Binder design against the DNA-binding protein YbaB from Micromonospora

Target sequence: MNADAEAIAAAADEARRQGYTDPSLRAVRERVDGLAARIAALREESVEASDATGTVTARVTGDGEVAEVYLSPQAVRDLDADQLGAACLEAVRQAQTRLSTTLTDRIREITGNDGVDQPPAPRQALDEFLRGTGAVG

Starting minibinder: QSVDLSDEEARAHRERLRRILRPLVEGDPALAPLYAAVEAVEDPREARRRFGGVFRVTRDPEDDEISITLYFPRRR

Folding the sequences together gives this model.
């Protein structure tokens, strides 16, 4: 899970600790709880990417751990040990880069960052989420 | 379209992977979980039962080509 997703989860926990359990804030509390659950579910997402030749593919989970590495028949047939290691590393790094981008997009979707022509940076999306949860209307 | 290899064939490819991965992981910590998974498992079927498998070697029945998938156990 990238740092922006962790920051949003921590902010949601803090809001709950500050006592936003007041009945007059029920809709905000329910939205905060729903967003926190959706962000936590991102740990189960996965993203794939390949090395430059397209013969080795890595899949990483939302918490950034490598889940699988696939060696295609071309990789098994054509690559020596050094080339396989380099291809595995490249595929993992590409998958981690794609994960970072994918999580940024998913956080924007989850936080409902609407009404702007340009999507904000992930940090700004977190700040706007926190303002939205503290406002009625 | 893919068919898993026998345990004997899978064991042979696991040994090939072990030899390939050992020196590469020594140079890059990002690959350490891959090597550790291959090193920790003596029997691919046991690894599959306990940890969701460490690797799978698959032969395509149409062209007899081999692919290899390495699985990393989730930490729990």
């Amino acid at each position: 899970m990238n740092a922006d997703a962790e920051a949003i989860a921590a902010a949601a926990d803090e809001a709950r600790r500050q006592g936003y359990t007041d009945p007059s804030l029920r809709a905000v509390r329910e939205r905060v709880d729903g967003l926190a659950a959706r962000i936590a579910a991102l740990r189960e997402e996965s993203v794939e990417a390949s090395d430059a030749t397209g013969t080795v593919t890595a899949r990483v989970t939302g918490d950034g751990e490598v889940a699988e590495v696939y060696l295609s028949p071309q990789a098994v047939r054509d690559l020596d040990a050094d080339q396989l290691g380099a291809a595995c590393l490249e595929a993992v790094r590409q998958a981690q880069t794609r994960l970072s981008t994918t999580l940024t997009d998913r956080i924007r979707e989850i936080t409902g960052n609407d009404g702007v022509d340009q999507p904000p940076a992930p940090r700004q999306a977190l700040d706007e989420f926190l303002r939205g949860t503290g406002a009625v209307g | 379209q893919s068919v898993d290899l026998s345990d004997e064939e899978a064991r042979a490819h696991r040994e090939r992977l072990r030899r390939i991965l050992r020196p590469l992981v020594e140079g890059d910590p990002a690959l350490a979980p891959l090597y550790a998974a291959v090193e920790a498992v003596e029997d691919p079927r046991e690894a599959r039962r306990r940890f969701g498998g460490v690797f799978r070697v698959t032969r395509d029945p149409e062209d007899d080509e081999i692919s290899i998938t390495l699985y990393f156990p989730r930490r729990r």

All structures and binding effects described here come from computation, not from measurement.

Round 1. The starting design takes I66P+I68L and is predicted to bind more weakly. Both positions lie in the binder's second strand, where I66 only grazes the target, while I68 forms a backbone hydrogen bond with target L71 and packs against target L71 and V76. The variant cannot be placed reliably. Proline suits strands poorly and may distort this one, but its effect cannot be separated from the leucine's.

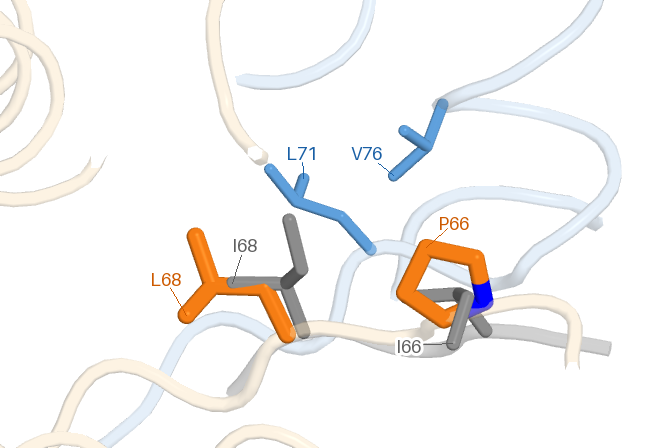
I66P and I68L beside target L71 and V76, with old side chains in gray, new ones in orange and target residues in blue. In every panel, a dashed line is a polar contact in that particular model; the discussion ignores those that don't recur across predictions.

Round 2. R16G+R74D is computed to be unfavorable. R16, in the binder's first helix, hydrogen-bonds to the backbone of target V76, and binder loop residue R74 lightly brushes target R43 and D63. No dependable binding mode emerges afterward. Glycine may loosen the helix as well as remove the bond, and aspartate may be repelled by target D63.

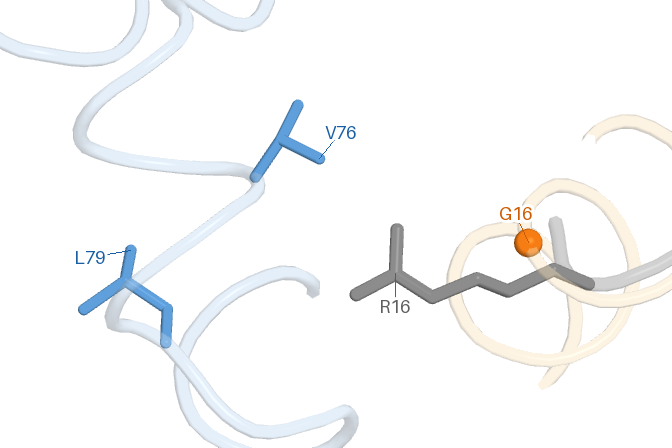
R16G with target V76 and L79.

Round 3. With D28S+T69D, the design is far inferior by the score. Binder D28, in a loop, and T69, in the second strand, have only marginal contacts beforehand, and the variant's position is uncertain. T69 does lie next to target E68, so an acid there plausibly brings charge repulsion.

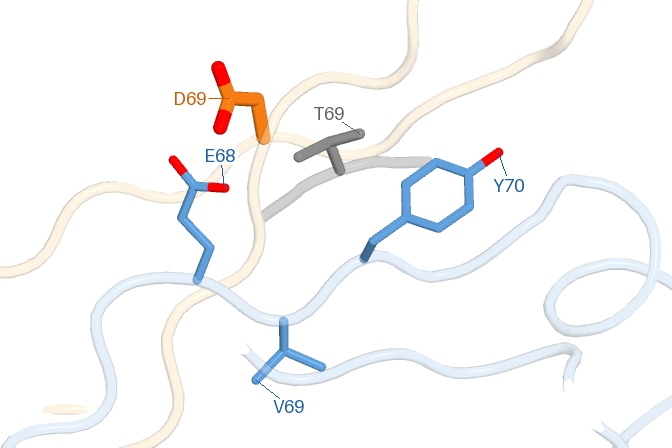
T69D alongside target E68, V69 and Y70.

Round 4. R16E+F72V is expected to make a weaker binder. Binder F72 holds the end of the second strand, pairing its backbone with target A67 and packing against target V66, A67 and V69. The new contacts are unresolved, but valine would cover less of this nonpolar patch, and glutamate cannot donate the hydrogen bond that binder R16 gives to target V76.

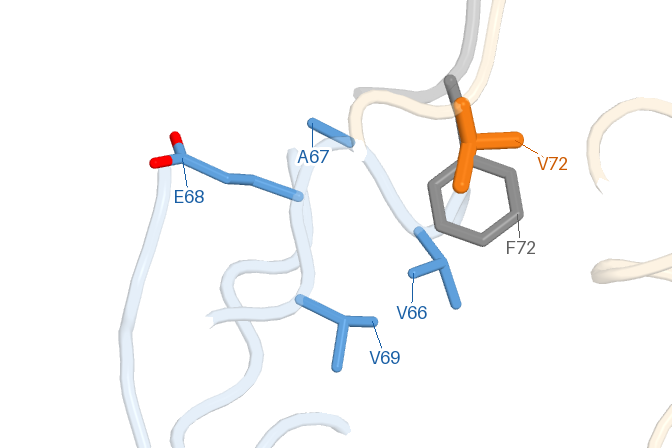
F72V against target V66, A67, E68 and V69.

Round 5. The combination R16V+E65I+I66V+S67M is computed to be strongly unfavorable. Binder E65 originally forms a salt bridge with target R77, and the small binder S67 nestles against target Y70, S72 and P73. The variant yields no trustworthy complex. Possible causes include the loss of that bridge, the loss of the hydrogen bond from binder R16, and crowding by methionine.

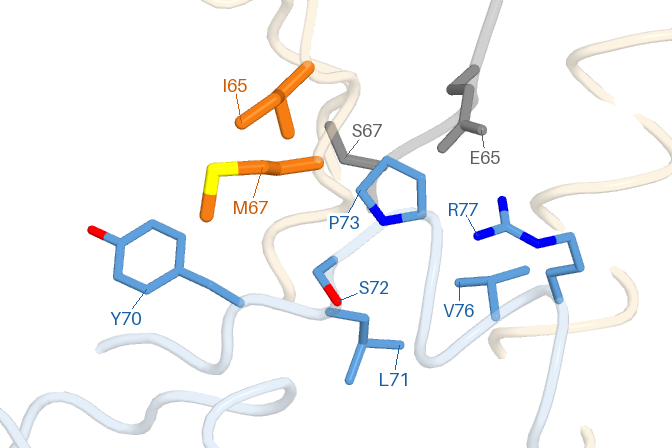
S67M and E65I with target Y70, L71, S72, P73, V76 and R77.

Round 6. A design carrying S67N+F72L is predicted to bind much more weakly. Both replacements alter strand side chains that rest on the target, and no clear docking arrangement remains. Asparagine may fit poorly beside target Y70 and P73, while leucine, though nonpolar, lacks the broad ring that lies against target V66 and V69.

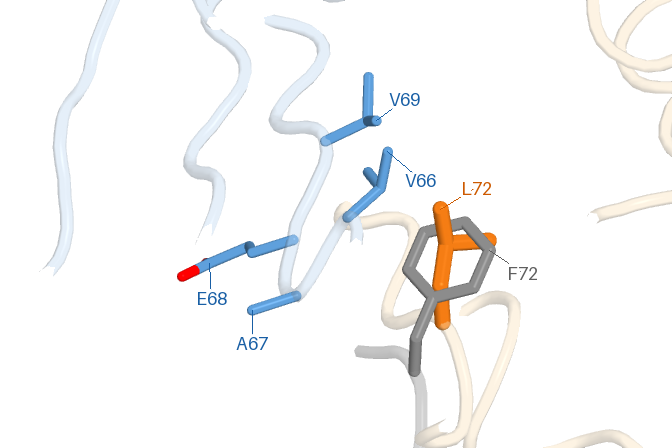
F72L near target V66, A67, E68 and V69.

Round 7. I20F+D28E+S67G+F72L is inferior by the score. I20, in the binder's first helix, sits against target A81 and L84, where a ring may be too bulky. Glycine at binder position 67 removes a contacting side chain and makes the strand more flexible. With no reliable model of the variant, the responsible replacement is unknown.

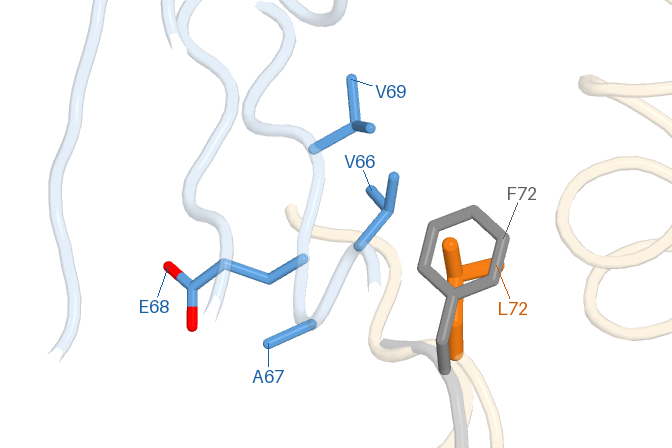
The F72L site and target residues V66 through V69.

Round 8. A30I+L70K+F72K+R75Y gives what is expected to be a much weaker binder. Binder A30 and R75 have little or no contact, whereas L70 and F72 pair through their backbones with target V69 and A67. The variant's placement is doubtful. Lysine can make the same backbone bonds, so the likelier problem is charge on a nonpolar face.

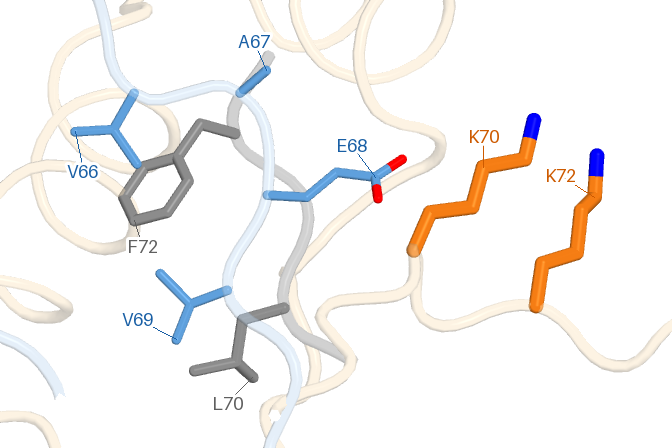
F72K and L70K near target V66 through V69, with the variant laid onto the earlier design's pose.

Round 9. E65V+S67H+L70W+Y71H is computed to be highly unfavorable, and the starting sequence remains the working design. The replacements remove the acid that pairs with target R77, enlarge two strand side chains, and change the ring that rests on target E68. Lost attraction and crowding are reasonable guesses, although there is no settled complex to check them against.

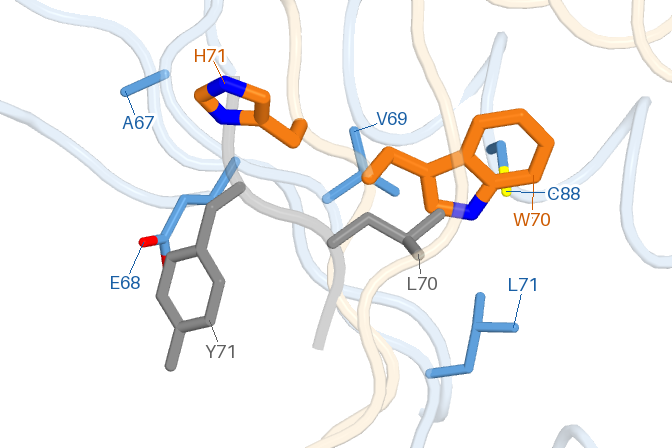
L70W and Y71H with target A67, E68, V69, L71 and C88.

Round 10. With D4V+G27A+T69R+Y71R, the binder is predicted to bind much more tightly, and this becomes the working design. Where T69 made only glancing contact and Y71 simply packed, both arginines now form salt bridges with target E68. Binder R69 also lies against target Y70, while R71 comes close to the like-charged target R59. In the first helix, binder A27 gains a backbone hydrogen bond to target Q96, and binder V4, in a loop, has no steady contact. Binder R16, I20 and P23 gain packing with target L84, C88 and L89, respectively, though R16 loses its bond to target V76 and binder F72 its contact with target V69. Charge pairing at target E68 is a plausible source of the gain, but the helix contacts may share in it.

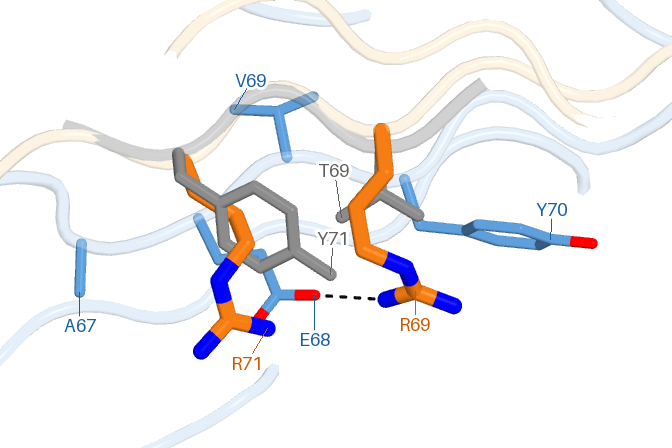
T69R and Y71R facing target A67, E68, V69 and Y70.

Round 11. L24Y+I68W+R71M+R76Y is inferior to the new working design by the score. Binder L24, in the first helix, packs against target C88 and V92. Tyrosine instead lies over target G85 and A86, bonding to the backbone of target D82 and A86, and the binder shifts. Binder W68 keeps the isoleucine's contacts, but M71 gives up the salt bridge to target E68. The new hydrogen bonds apparently do not make up for these losses.

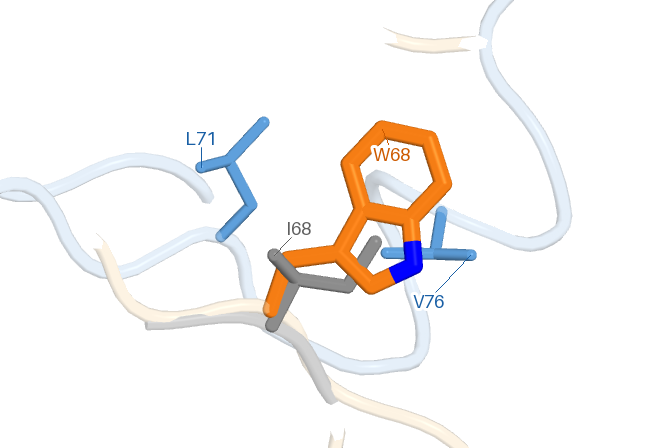
I68W beside target L71 and V76.

Round 12. The pair R19F+L24W is computed to be very unfavorable. Binder R19 rests on target A81 and forms a salt bridge with target D82, whereas phenylalanine makes no lasting contact. Binder W24, like the tyrosine before it, leaves target C88 and V92 for G85 and A86, which suggests that large rings do not fit the leucine's site.

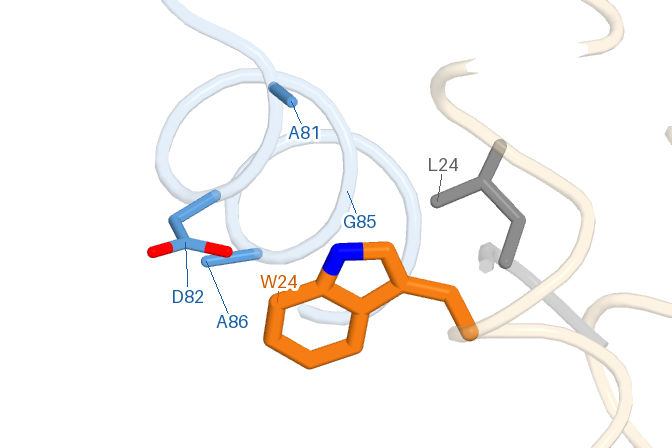
L24W near target A81, D82, G85 and A86, with the old binder laid onto the new pose.

Round 13. A27T+I68V is expected to bind more weakly. Binder T27 still hydrogen-bonds to target Q96 and adds packing with target L89, while binder V68 retains the contacts with target L71 and V76. Only a bond from binder R74 to the backbone of target R43 disappears, so the contacts offer no clear explanation.

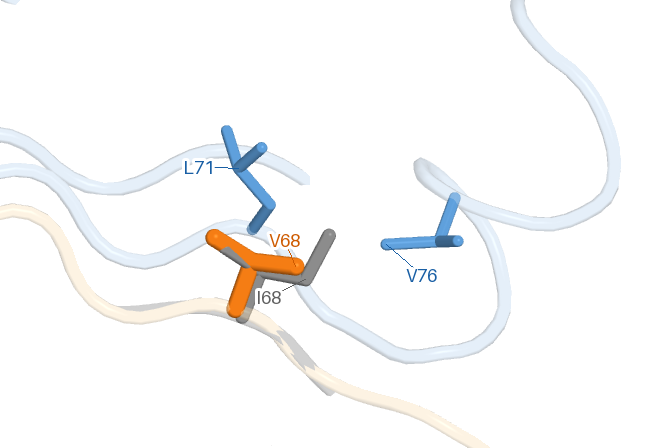
I68V with target L71 and V76.

Round 14. D28N+I66Y+R71Y+R76W is far inferior by the score. In the working design, binder D28 packs against target E65 and V66 and bonds to the V66 backbone, despite the neighboring negative charge. Asparagine loses these contacts and only skims the target helix. Binder Y71 cannot form the salt bridge to target E68, and binder Y66 loses the isoleucine's packing with target V76. Any of these losses could contribute.

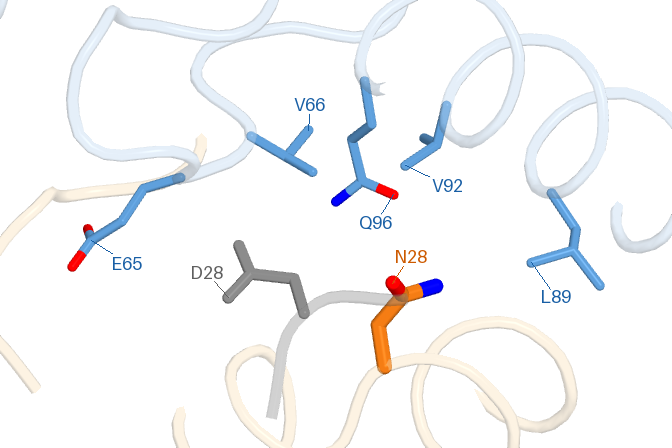
D28N among target E65, V66, L89, V92 and Q96.

Round 15. The I20H+S67M variant is expected to be a far weaker binder. Binder I20 packs against target L84 and C88, a nonpolar surface probably ill suited to histidine. Methionine again replaces the serine tucked against target Y70, S72 and P73, and may not fit. Both readings are tentative, because the variant finds no convincing position on the target.

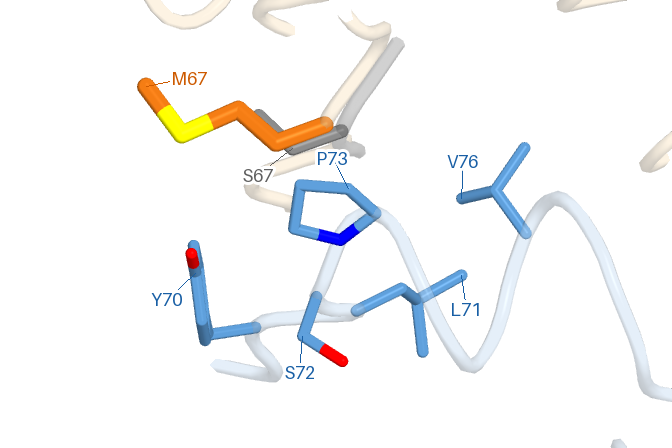
S67M next to target Y70, L71, S72, P73 and V76.

Round 16. R16K+A30G+L70F+R75S is computed to be unfavorable. Binder K16 scarcely reaches target L84, on which the arginine rested. Binder S75 loses the salt bridge to target E65 and the bond to the backbone of target V66, although binder R74 picks up a bridge to that glutamate. Binder F70 keeps its backbone bond with target V69 but moves its packing to target L71. The cost may be spread over several sites.

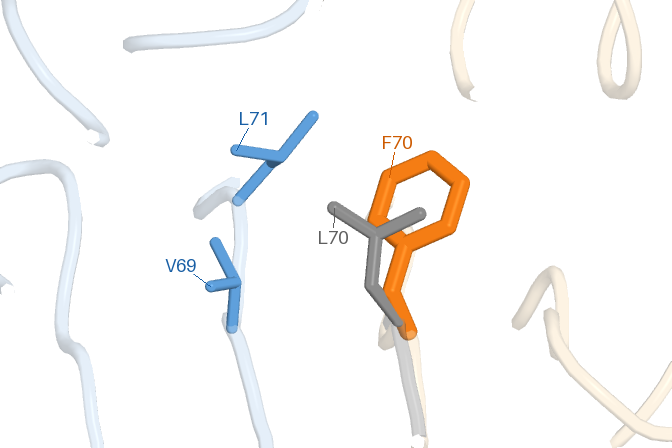
L70F with target V69 and L71.

Round 17. After R16I+P23S, the design is predicted to bind more tightly, and both replacements join the working design. Binder I16 packs against target L84 as arginine did, but brings no charge to that nonpolar surface. Binder S23 keeps the proline's contact with target G85 but not with target L89, which binder E26 now covers. Binder L70 also gains packing with target L71. Removing a proline may let the first helix seat better, though neither replacement is tested alone.

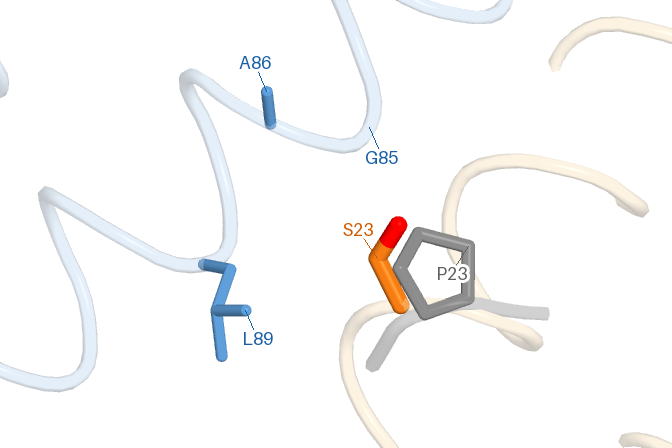
P23S near target G85, A86 and L89.

Round 18. By the score, R19Q+A27L+L70K+R76K is greatly inferior. Glutamine removes the charge that pairs with target D82, leucine adds bulk near target Q96, and lysine puts a charge where binder L70 lies against target V69 and L71. The complex is poorly defined, as it was with L70K in round 8, which is consistent with a need for nonpolar packing there.

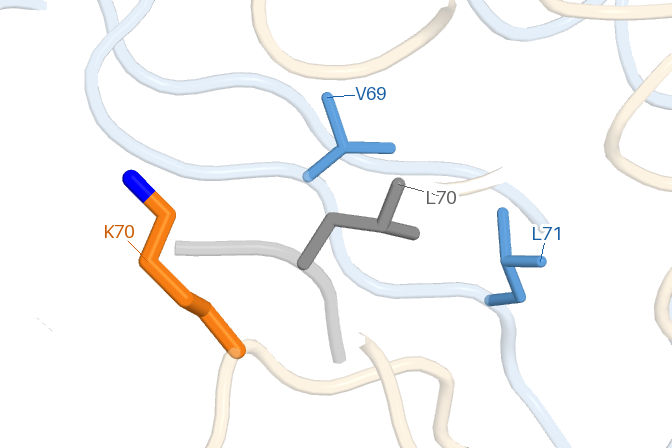
L70K beside target V69 and L71, with the variant laid onto the earlier design's pose.

Round 19. I20V+S23A+L24I+R75N is computed to be roughly neutral, so the working design is kept. The three conservative helix replacements preserve packing with target L84, G85, C88 and V92. Binder N75 loses the arginine's contacts with target E65 and V66, and binder R74 loses its bridge to target E44, while binder R76 settles against target E65. These tail interactions appear to be dispensable or offset by the other changes.

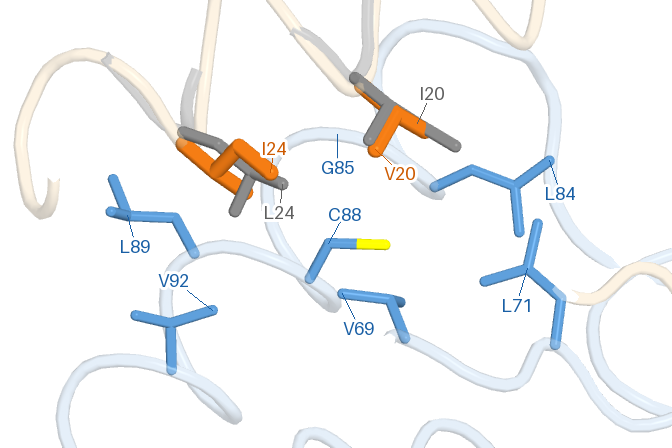
I20V and L24I with target V69, L71, L84, G85, C88, L89 and V92.

The best design overall comes from round 17 and carries D4V+R16I+P23S+G27A+T69R+Y71R. It is predicted to bind much more tightly than the start, with a confidently modelled interface.

Final sequence: QSVVLSDEEARAHREILRRILRSLVEADPALAPLYAAVEAVEDPREARRRFGGVFRVTRDPEDDEISIRLRFPRRR

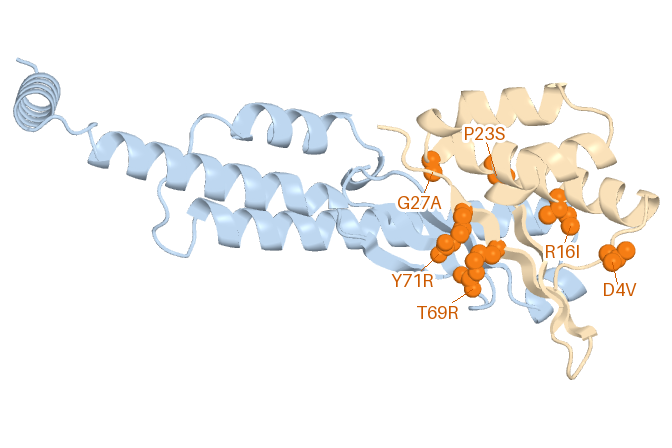
The whole final complex, with the target in pale blue, the binder in pale orange and side chains that differ from the start as orange spheres.

The predictions favor a binder that pairs a strand with the target's strand and lays a helix against the adjoining target helix. Every round changes several residues, so preferences at single positions are inferences. Binder I68, L70 and F72 make the backbone bonds to target L71, V69 and A67, and are best kept nonpolar and in their present shapes. Between them, arginines at binder positions 69 and 71 both pair with target E68. Serine suits binder position 67, and an acid at binder position 65 meets target R77.

On the binder's helix, the predictions favor aliphatic side chains at 16, 20 and 24 against target L84, C88 and V92, with some latitude among similar residues at 20 and 24, and small ones at 23 and 27. Binder R19 and E26 flank this patch with salt bridges to target D82 and R93, and binder D28 bonds to the backbone of target V66. The binder's basic tail reaches acidic target residues but seems less essential.

The changes to avoid in the binder, by these predictions, are lysine at 70 or 72, a smaller side chain in place of F72, an acid at 69, loss of the arginines at 19 and 71, proline within the strand, replacement of S67, and aromatic rings at 20 or 24.